User: The target is an oxidoreductase FAD/NAD(P)-binding domain-containing protein from Bacteroidota.

Target sequence: MGIHYVFFADDLGIASVYPALKDRLAKPGYTHVSLLYRSADSLYAFQKELEILHRHFPTRLLIYYYSGKPARQWIIEQGDIEAVLNANTMRQMSFIISGNELFTKNIKEVLLFLGIEDVAIQEQYFTE

Starting minibinder: NNYDFANIDFTVFTGSLEGQILYFEYAIYRIEEALKKVDPKNTDLISAIKTALEFSKKRLARLQ

Predicted structure:
């Protein structure tokens, strides 16, 4: 059963995403993980750890970094998400968004516009 | 400053020193509130939250 987990994180959400991402990579071989990670200042918590994970899982983990500077970079754009969808080889995709309210709202709106069903989108906060 | 932290558009604030300070002050506040709510048995999540908290505190300290 092949599934592609797509995580979206900002500076607040990365703390909940990082352990979840590791857990998904620990699953047997048919799991792909993408992380779209926006930082306000081009400094990324866990960046060293994420690069180590990528070296260990070079075909299963893809990481895309976005800066909050200039203002255009505060949004992960529709084209960025389309690129992840177009590169997908798994039969199932699941989308997990963790971050501040505006970040979450903007990403969810783009996913819904692109035709992603609401049941495939999970908003994850620090609880649980 | 009397900001409603729930509705602040932080992308507006990252273009200035004052905006960056407010952004990281808010991030620290939210991360500390999240730490209070985490199941104490979830040691992986607690560790990740503490790492993100320390990272944000260092970023704020460099701005001041």
């Amino acid at each position: 059963m092949g599934i592609h987990y797509v995580f979206f994180a900002d500076d607040l959400g990365i703390a909940s995403v990082y352990p979840a991402l590791k857990d998904r990579l620990a699953k047997p071989g048919y799991t792909h993980v993408s992380l779209l990670y926006r930082s306000a200042d081009s400094l990324y918590a866990f960046q060293k750890e994420l690069e180590i994970l990528h070296r260990h899982f070079p075909t299963r983990l893809l990481i895309y970094y976005y800066s909050g500077k200039p203002a255009r970079q505060w949004i992960i754009e529709q084209g960025d998400i389309e690129a992840v969808l177009n590169a997908n080889t798994m039969r199932q995709m699941s989308f997990i968004i963790s971050g501040n309210e505006l970040f979450t709202k903007n990403i969810k709106e783009v996913l819904l516009f692109l035709g992603i069903e609401d049941v495939a989108i999970q908003e994850q906060y620090f609880t649980e | 400053n009397n900001y409603d932290f729930a509705n602040i558009d932080f992308t507006v604030f990252t273009g200035s020193l004052e905006g960056q300070i407010l952004y990281f002050e808010y991030a620290i506040y939210r991360i500390e509130e999240a730490l209070k709510k985490v199941d104490p048995k979830n040691t992986d999540l607690i560790s990740a939250i503490k790492t993100a908290l320390e990272f944000s505190k260092k970023r704020l300290a460099r701005l001041q």

All structures and binding effects here are computed, not measured.

Binder Arg59 forms salt bridges with target Asp11 and Asp41 and a hydrogen bond with Ser39. Might R59Y be expected to bind more poorly?

Expert: Yes, far poorer binding is expected. No reliable pose emerges, probably because tyrosine cannot pair with the aspartates' negative charges.

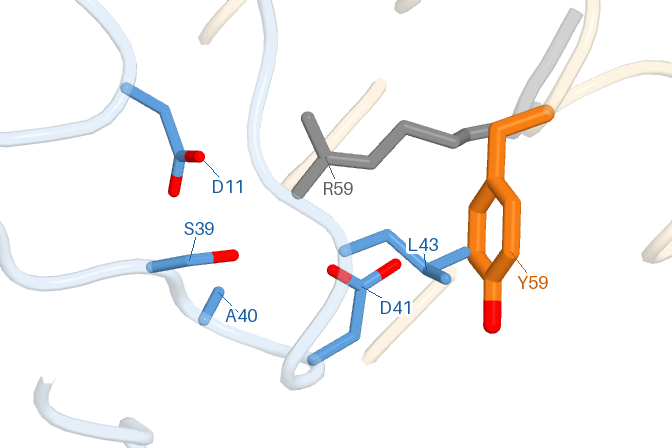
R59Y overlaid on the parent pose near target Asp11 and Asp41, with the old side chain gray, the new orange and the target blue. The close-ups each come from a single predicted structure, whose polar contacts are dashed; the text follows the consensus of the predictions, so the two can differ.

User: Binder Arg30 rests on target Leu12. With R30Q, is binding tightened or loosened?

Expert: Seemingly neither, by prediction, so the parent sequence stays. Gln30 still meets target Leu12, suggesting that this contact needs no charge, although binder Thr14 leaves target Ala40.

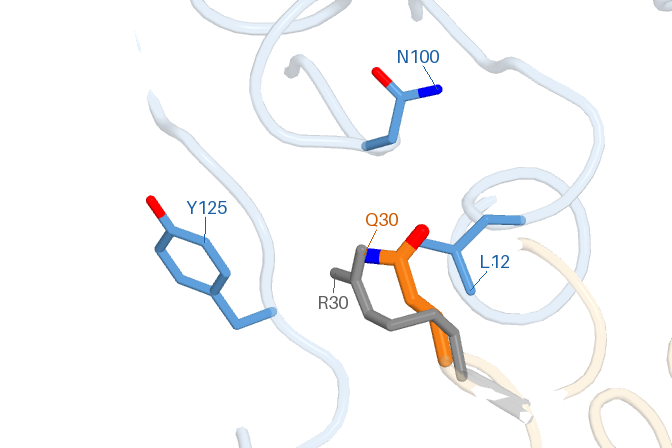
R30Q beside target Leu12.

User: Binder Phe55 lies against target Leu43, Tyr44 and Ala45. Could F55V weaken the interaction?

Expert: Yes, severe weakening is predicted, with no dependable placement. Valine is probably too small to cover this target loop.

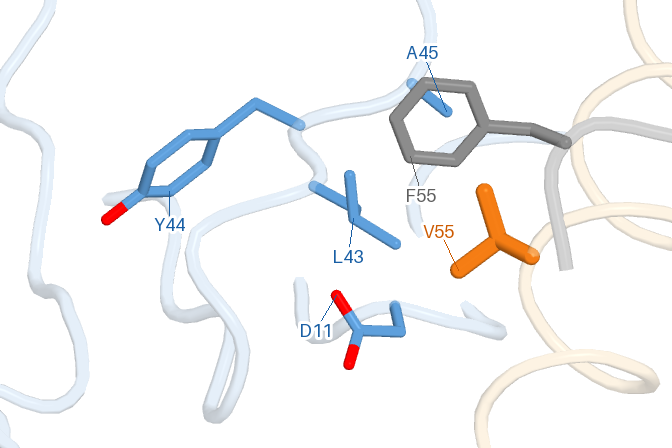
F55V beside target Leu43, Tyr44 and Ala45.

User: Binder Leu45 touches target Ser16, binder Ala48 meets target Ala15 and Pro19, and binder Arg59 holds the aspartates. Following L45F+A48V+R59T, how does binding compare with the parent sequence?

Expert: It is predicted to be far worse, and the pose is uncertain. Losing the salt bridges could suffice, but the mutations cannot be separated.

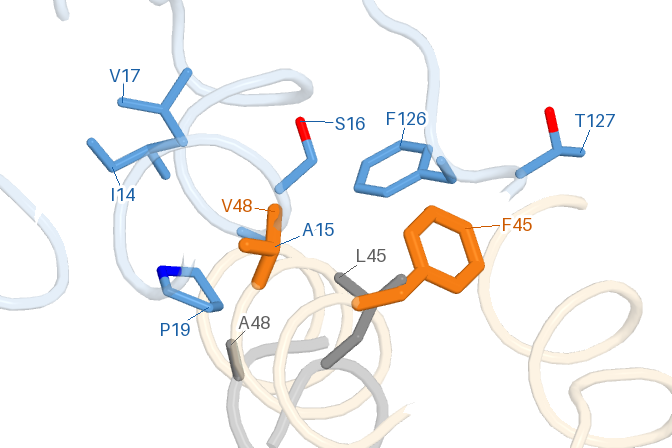
L45F+A48V overlaid on the parent pose near target Ala15, Ser16 and Pro19.

User: Which direction does binding move with F55L, again replacing the ring against target Leu43 to Ala45?

Expert: Sharply downward in the prediction, without a convincing pose. Leucine is also hydrophobic, so the ring's size and flatness probably matter.

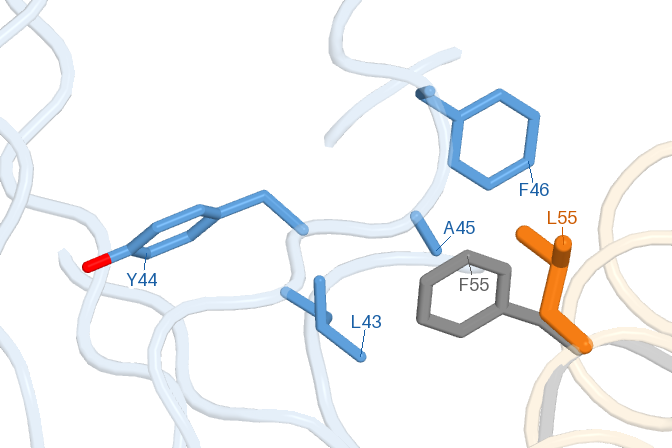
F55L overlaid on the parent pose near target Leu43 to Phe46.

User: Binder Asp9 touches target Leu102, binder Ala48 meets target Ala15 and Pro19, and binder Ile49 meets target Phe126. Summarise the consequence of D9F+A48L+I49Y.

Expert: Greatly reduced predicted binding. The new contacts are unresolved; larger side chains may crowd the binder's second helix away from the target.

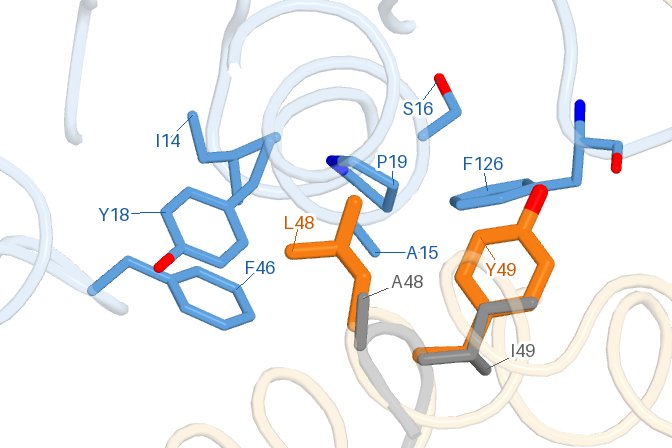
A48L+I49Y overlaid on the parent pose near target Ala15, Pro19 and Phe126.

User: Binder Phe24 grazes target Asp41, a partner of binder Arg59. Might F24S+R59M bind more poorly?

Expert: Yes, poorer binding is expected. No trustworthy pose results. Methionine is long but neutral, which again points to charge, though F24S may contribute.

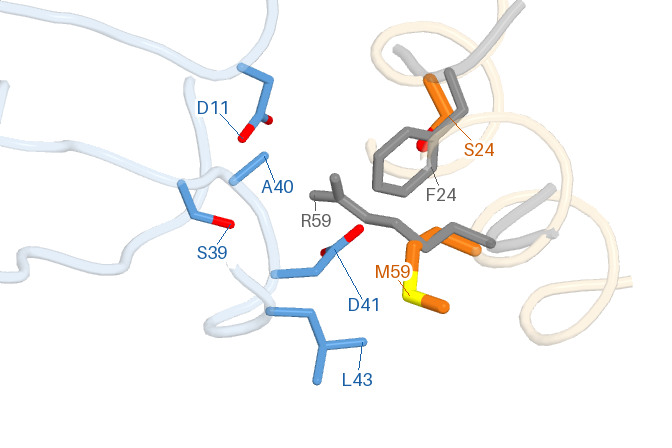
F24S+R59M beside target Asp11, Ser39 and Asp41.

User: Binder Thr14 touches target Ala40 and hydrogen-bonds to the target's Gly68 backbone, while binder Gln20 brushes target Lys69. With T14H+Q20Y+R59N, which also replaces the bridging arginine, is binding tightened or loosened?

Expert: Greatly loosened, by the look of the prediction. The placement is unclear, and the missing positive charge is one plausible cause.

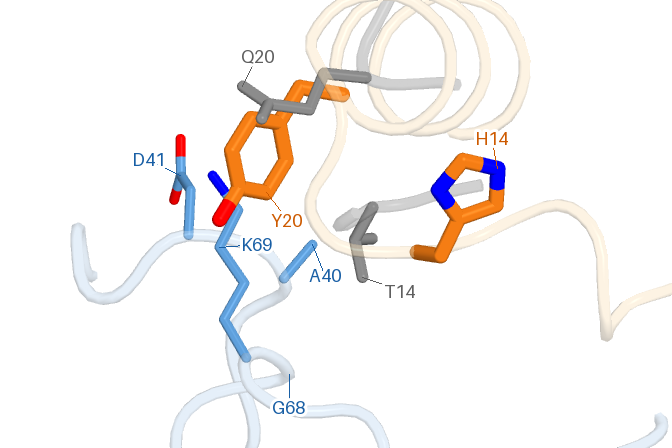
T14H+Q20Y overlaid on the parent pose near target Ala40, Gly68 and Lys69.

User: Binder Ile31 scarcely reaches target Asp11. Could I31F weaken the interaction?

Expert: Unlikely; it is predicted to strengthen it greatly. Phe31 settles against target Leu12, Ala15 and Phe126, and binder Arg59 gains contact with target Leu43. The ring, on the first helix, probably fills a hydrophobic patch that isoleucine leaves open. This becomes the parent sequence.

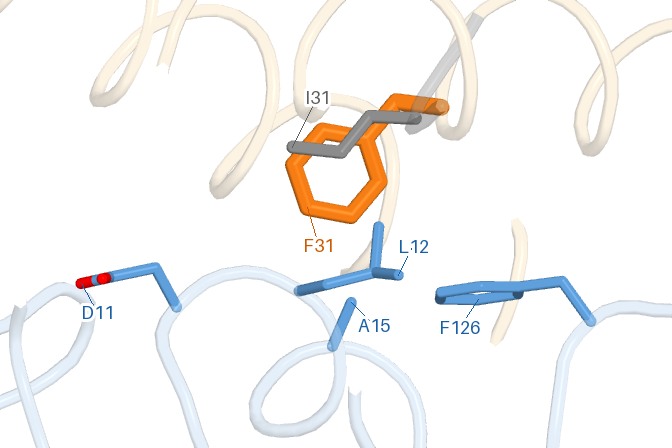
I31F beside target Leu12, Ala15 and Phe126.

User: F31E+A48L+R62W replaces that ring, the alanine against target Ala15 and Pro19, and binder Arg62, which has no stable contact. How does it compare with the parent sequence?

Expert: It is expected to bind far worse, with no credible pose. A charge on the hydrophobic patch and crowding at binder position 48 could both contribute.

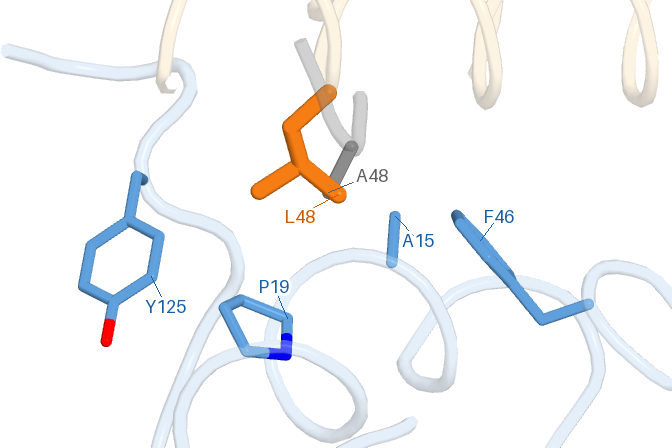
A48L beside target Ala15, Pro19 and Phe46.

User: Binder Ala6 touches target Glu101, with which binder Arg30 now forms a salt bridge while touching target Leu12. Binder Leu45 meets target Ser16. Which direction does binding move with A6R+R30W+L45H?

Expert: Steeply downward, as modelled. The pose is unresolved, so the lost salt bridge and the more polar histidine are only possible explanations.

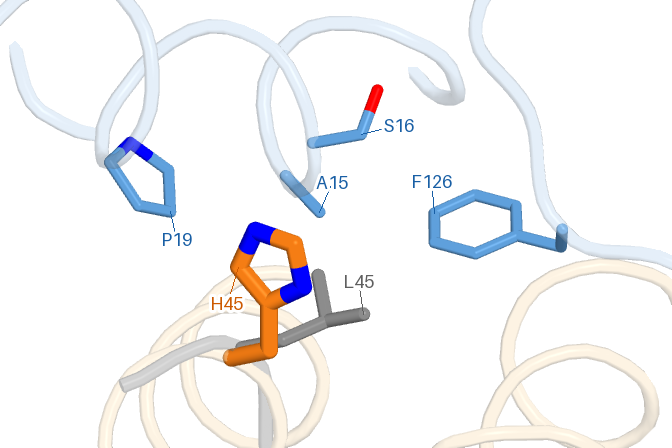
L45H overlaid on the parent pose near target Ser16 and Phe126.

User: Binder Leu45 rests on target Ser16, and binder Ala52 skims target Ala15 and Phe46. Summarise the consequence of L45A+A52V.

Expert: Much reduced predicted binding. Ala45 has no lasting contact, while Val52 presses on target Ile14, Ala15 and Phe46. Binder Tyr23, Tyr26 and Ala27 also gain contact with target Leu12. These gains do not explain the drop; perhaps the leucine is missed, or valine fits too tightly.

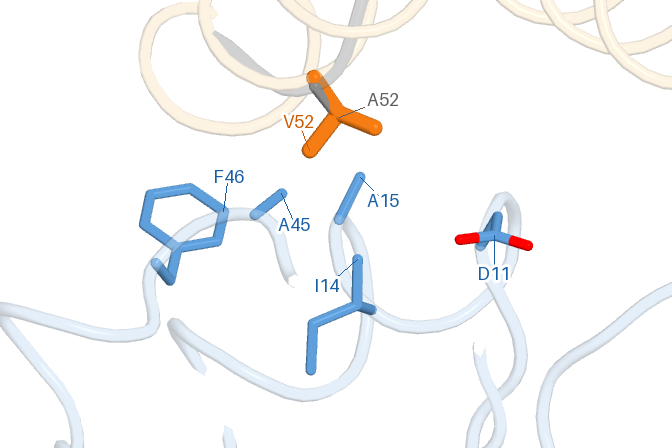
A52V beside target Ile14, Ala15 and Phe46.

User: Binder Ala27 and Lys37 lightly touch target Leu12 and Thr127, respectively. Might A27Y+K37Y bind more poorly?

Expert: No; similar binding is expected, and the parent sequence stays. In a shifted pose, Tyr27 hydrogen-bonds to target Asp10 and Asn100 and lies against Asp11 and Leu12, while Tyr37 finds no steady partner. Binder Ala34 and Ala48 reach target Tyr125 and Phe46, respectively. The cost of burying polar groups may offset these gains.

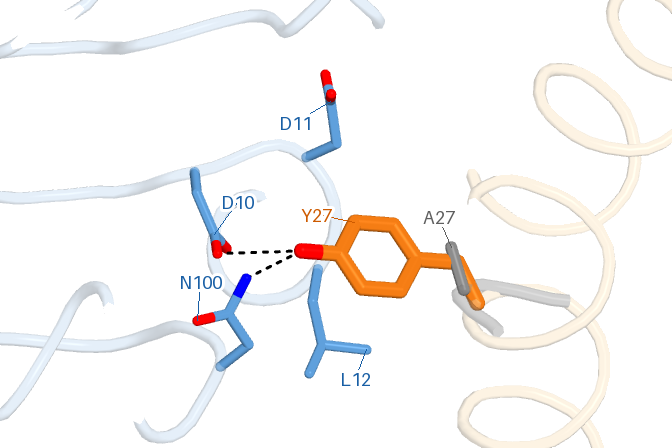
A27Y beside target Asp10, Asp11, Leu12 and Asn100.

User: Binder Ala27 grazes target Leu12, and binder Asp39 has no regular contact. With A27L+D39S, is binding tightened or loosened?

Expert: Tightened, according to the prediction, and both mutations are kept. Leu27 covers target Asp11 and Leu12, while binder Ser39 stays free. Binder Leu45 gains target Tyr125, although binder Tyr26 loses a hydrogen bond to target Glu101 and binder Arg59 leaves target Leu43. Leucine plausibly extends the nonpolar packing, but removing the aspartate may also help.

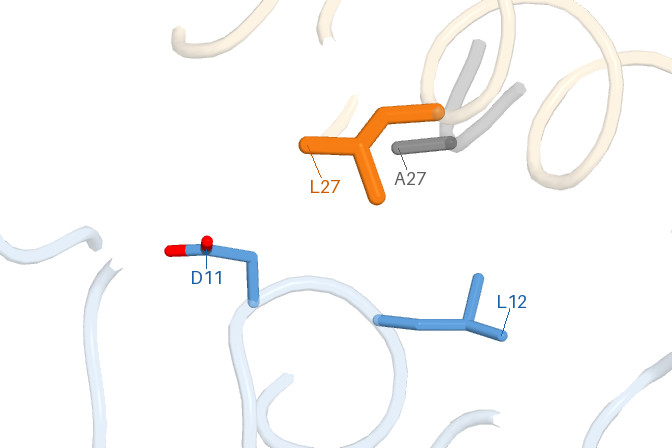
A27L beside target Asp11 and Leu12.

User: Binder Thr14 now rests on target Trp74, which binder Thr11 only brushes, and binder Lys58 has no steady partner. Could T11S+T14G+K58E weaken the interaction?

Expert: Unlikely; stronger binding is predicted, making this the parent sequence. Gly14 just reaches target Ala71, and Ser11 and Glu58 make no consistent contact. The pose shifts, bringing binder Phe10, Phe24 and Lys37 onto target Asn100, Asp41 and Tyr125, respectively. The benefit may therefore be indirect.

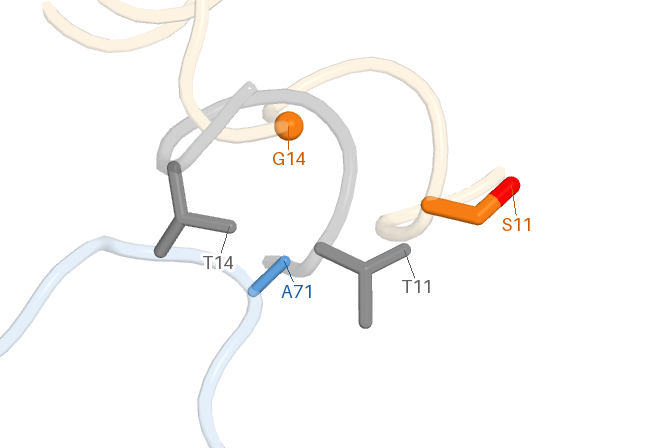
T11S+T14G near target Ala71, with the old binder overlaid on the new pose.

User: Binder Phe10 lies on target Asn100, Glu101 and Leu102, while binder Gly14 and Gly15 skim target Ala71 and Lys69, respectively. Following F10E+G14T+G15D, how does binding compare with the parent sequence?

Expert: It is predicted to be better, and the mutations carry forward. Glu10 hydrogen-bonds to the backbone of target Glu101 and Leu102, despite Glu101's like charge. Thr14 brushes target Pro70 and Ala71. Asp15 meets target Lys69 and Ala71, hydrogen-bonding to the latter's backbone, as does the backbone of binder Phe13. Together these bonds probably anchor the binder's loop.

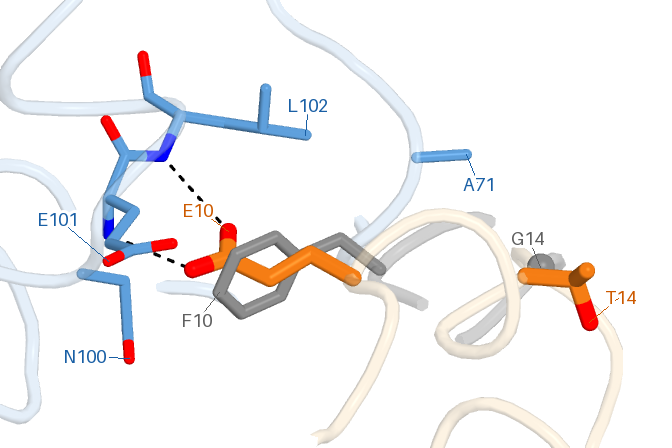
F10E+G14T beside target Ala71, Glu101 and Leu102.

User: Which design ranks best overall?

Expert: That last variant, predicted to bind far better than the start. It carries F10E+T11S+G15D+A27L+I31F+D39S+K58E, with position 14 back to threonine.

Its sequence: NNYDFANIDESVFTDSLEGQILYFEYLIYRFEEALKKVSPKNTDLISAIKTALEFSKERLARLQ

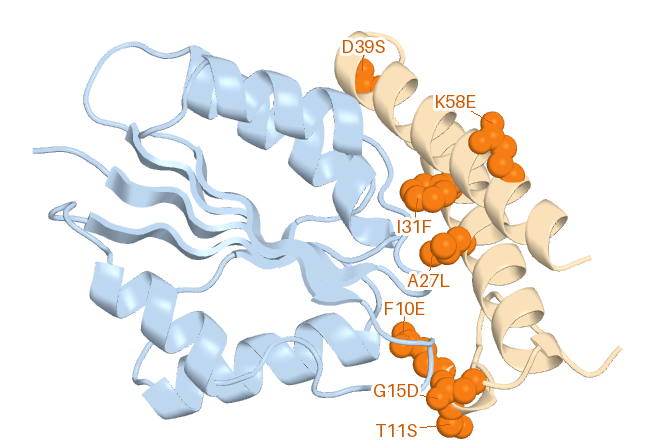
The final complex, with the target pale blue, the binder pale orange and side chains differing from the start as orange spheres.

User: What does this target want from a binder?

Expert: The predictions favor binder Arg59 against target Asp11 and Asp41, binder Phe55 across target Leu43 to Ala45, and binder Phe31 beside target Leu12. With less certainty, because they come from combined mutations, they favor leucines at binder positions 27 and 45, small alanines at 48 and 52, and loop side chains at 10 and 15 that hydrogen-bond to the target's backbone.

They disfavor neutral replacements at binder position 59 and smaller aliphatic residues at 55, and probably also a charge at 31 or extra bulk at 48.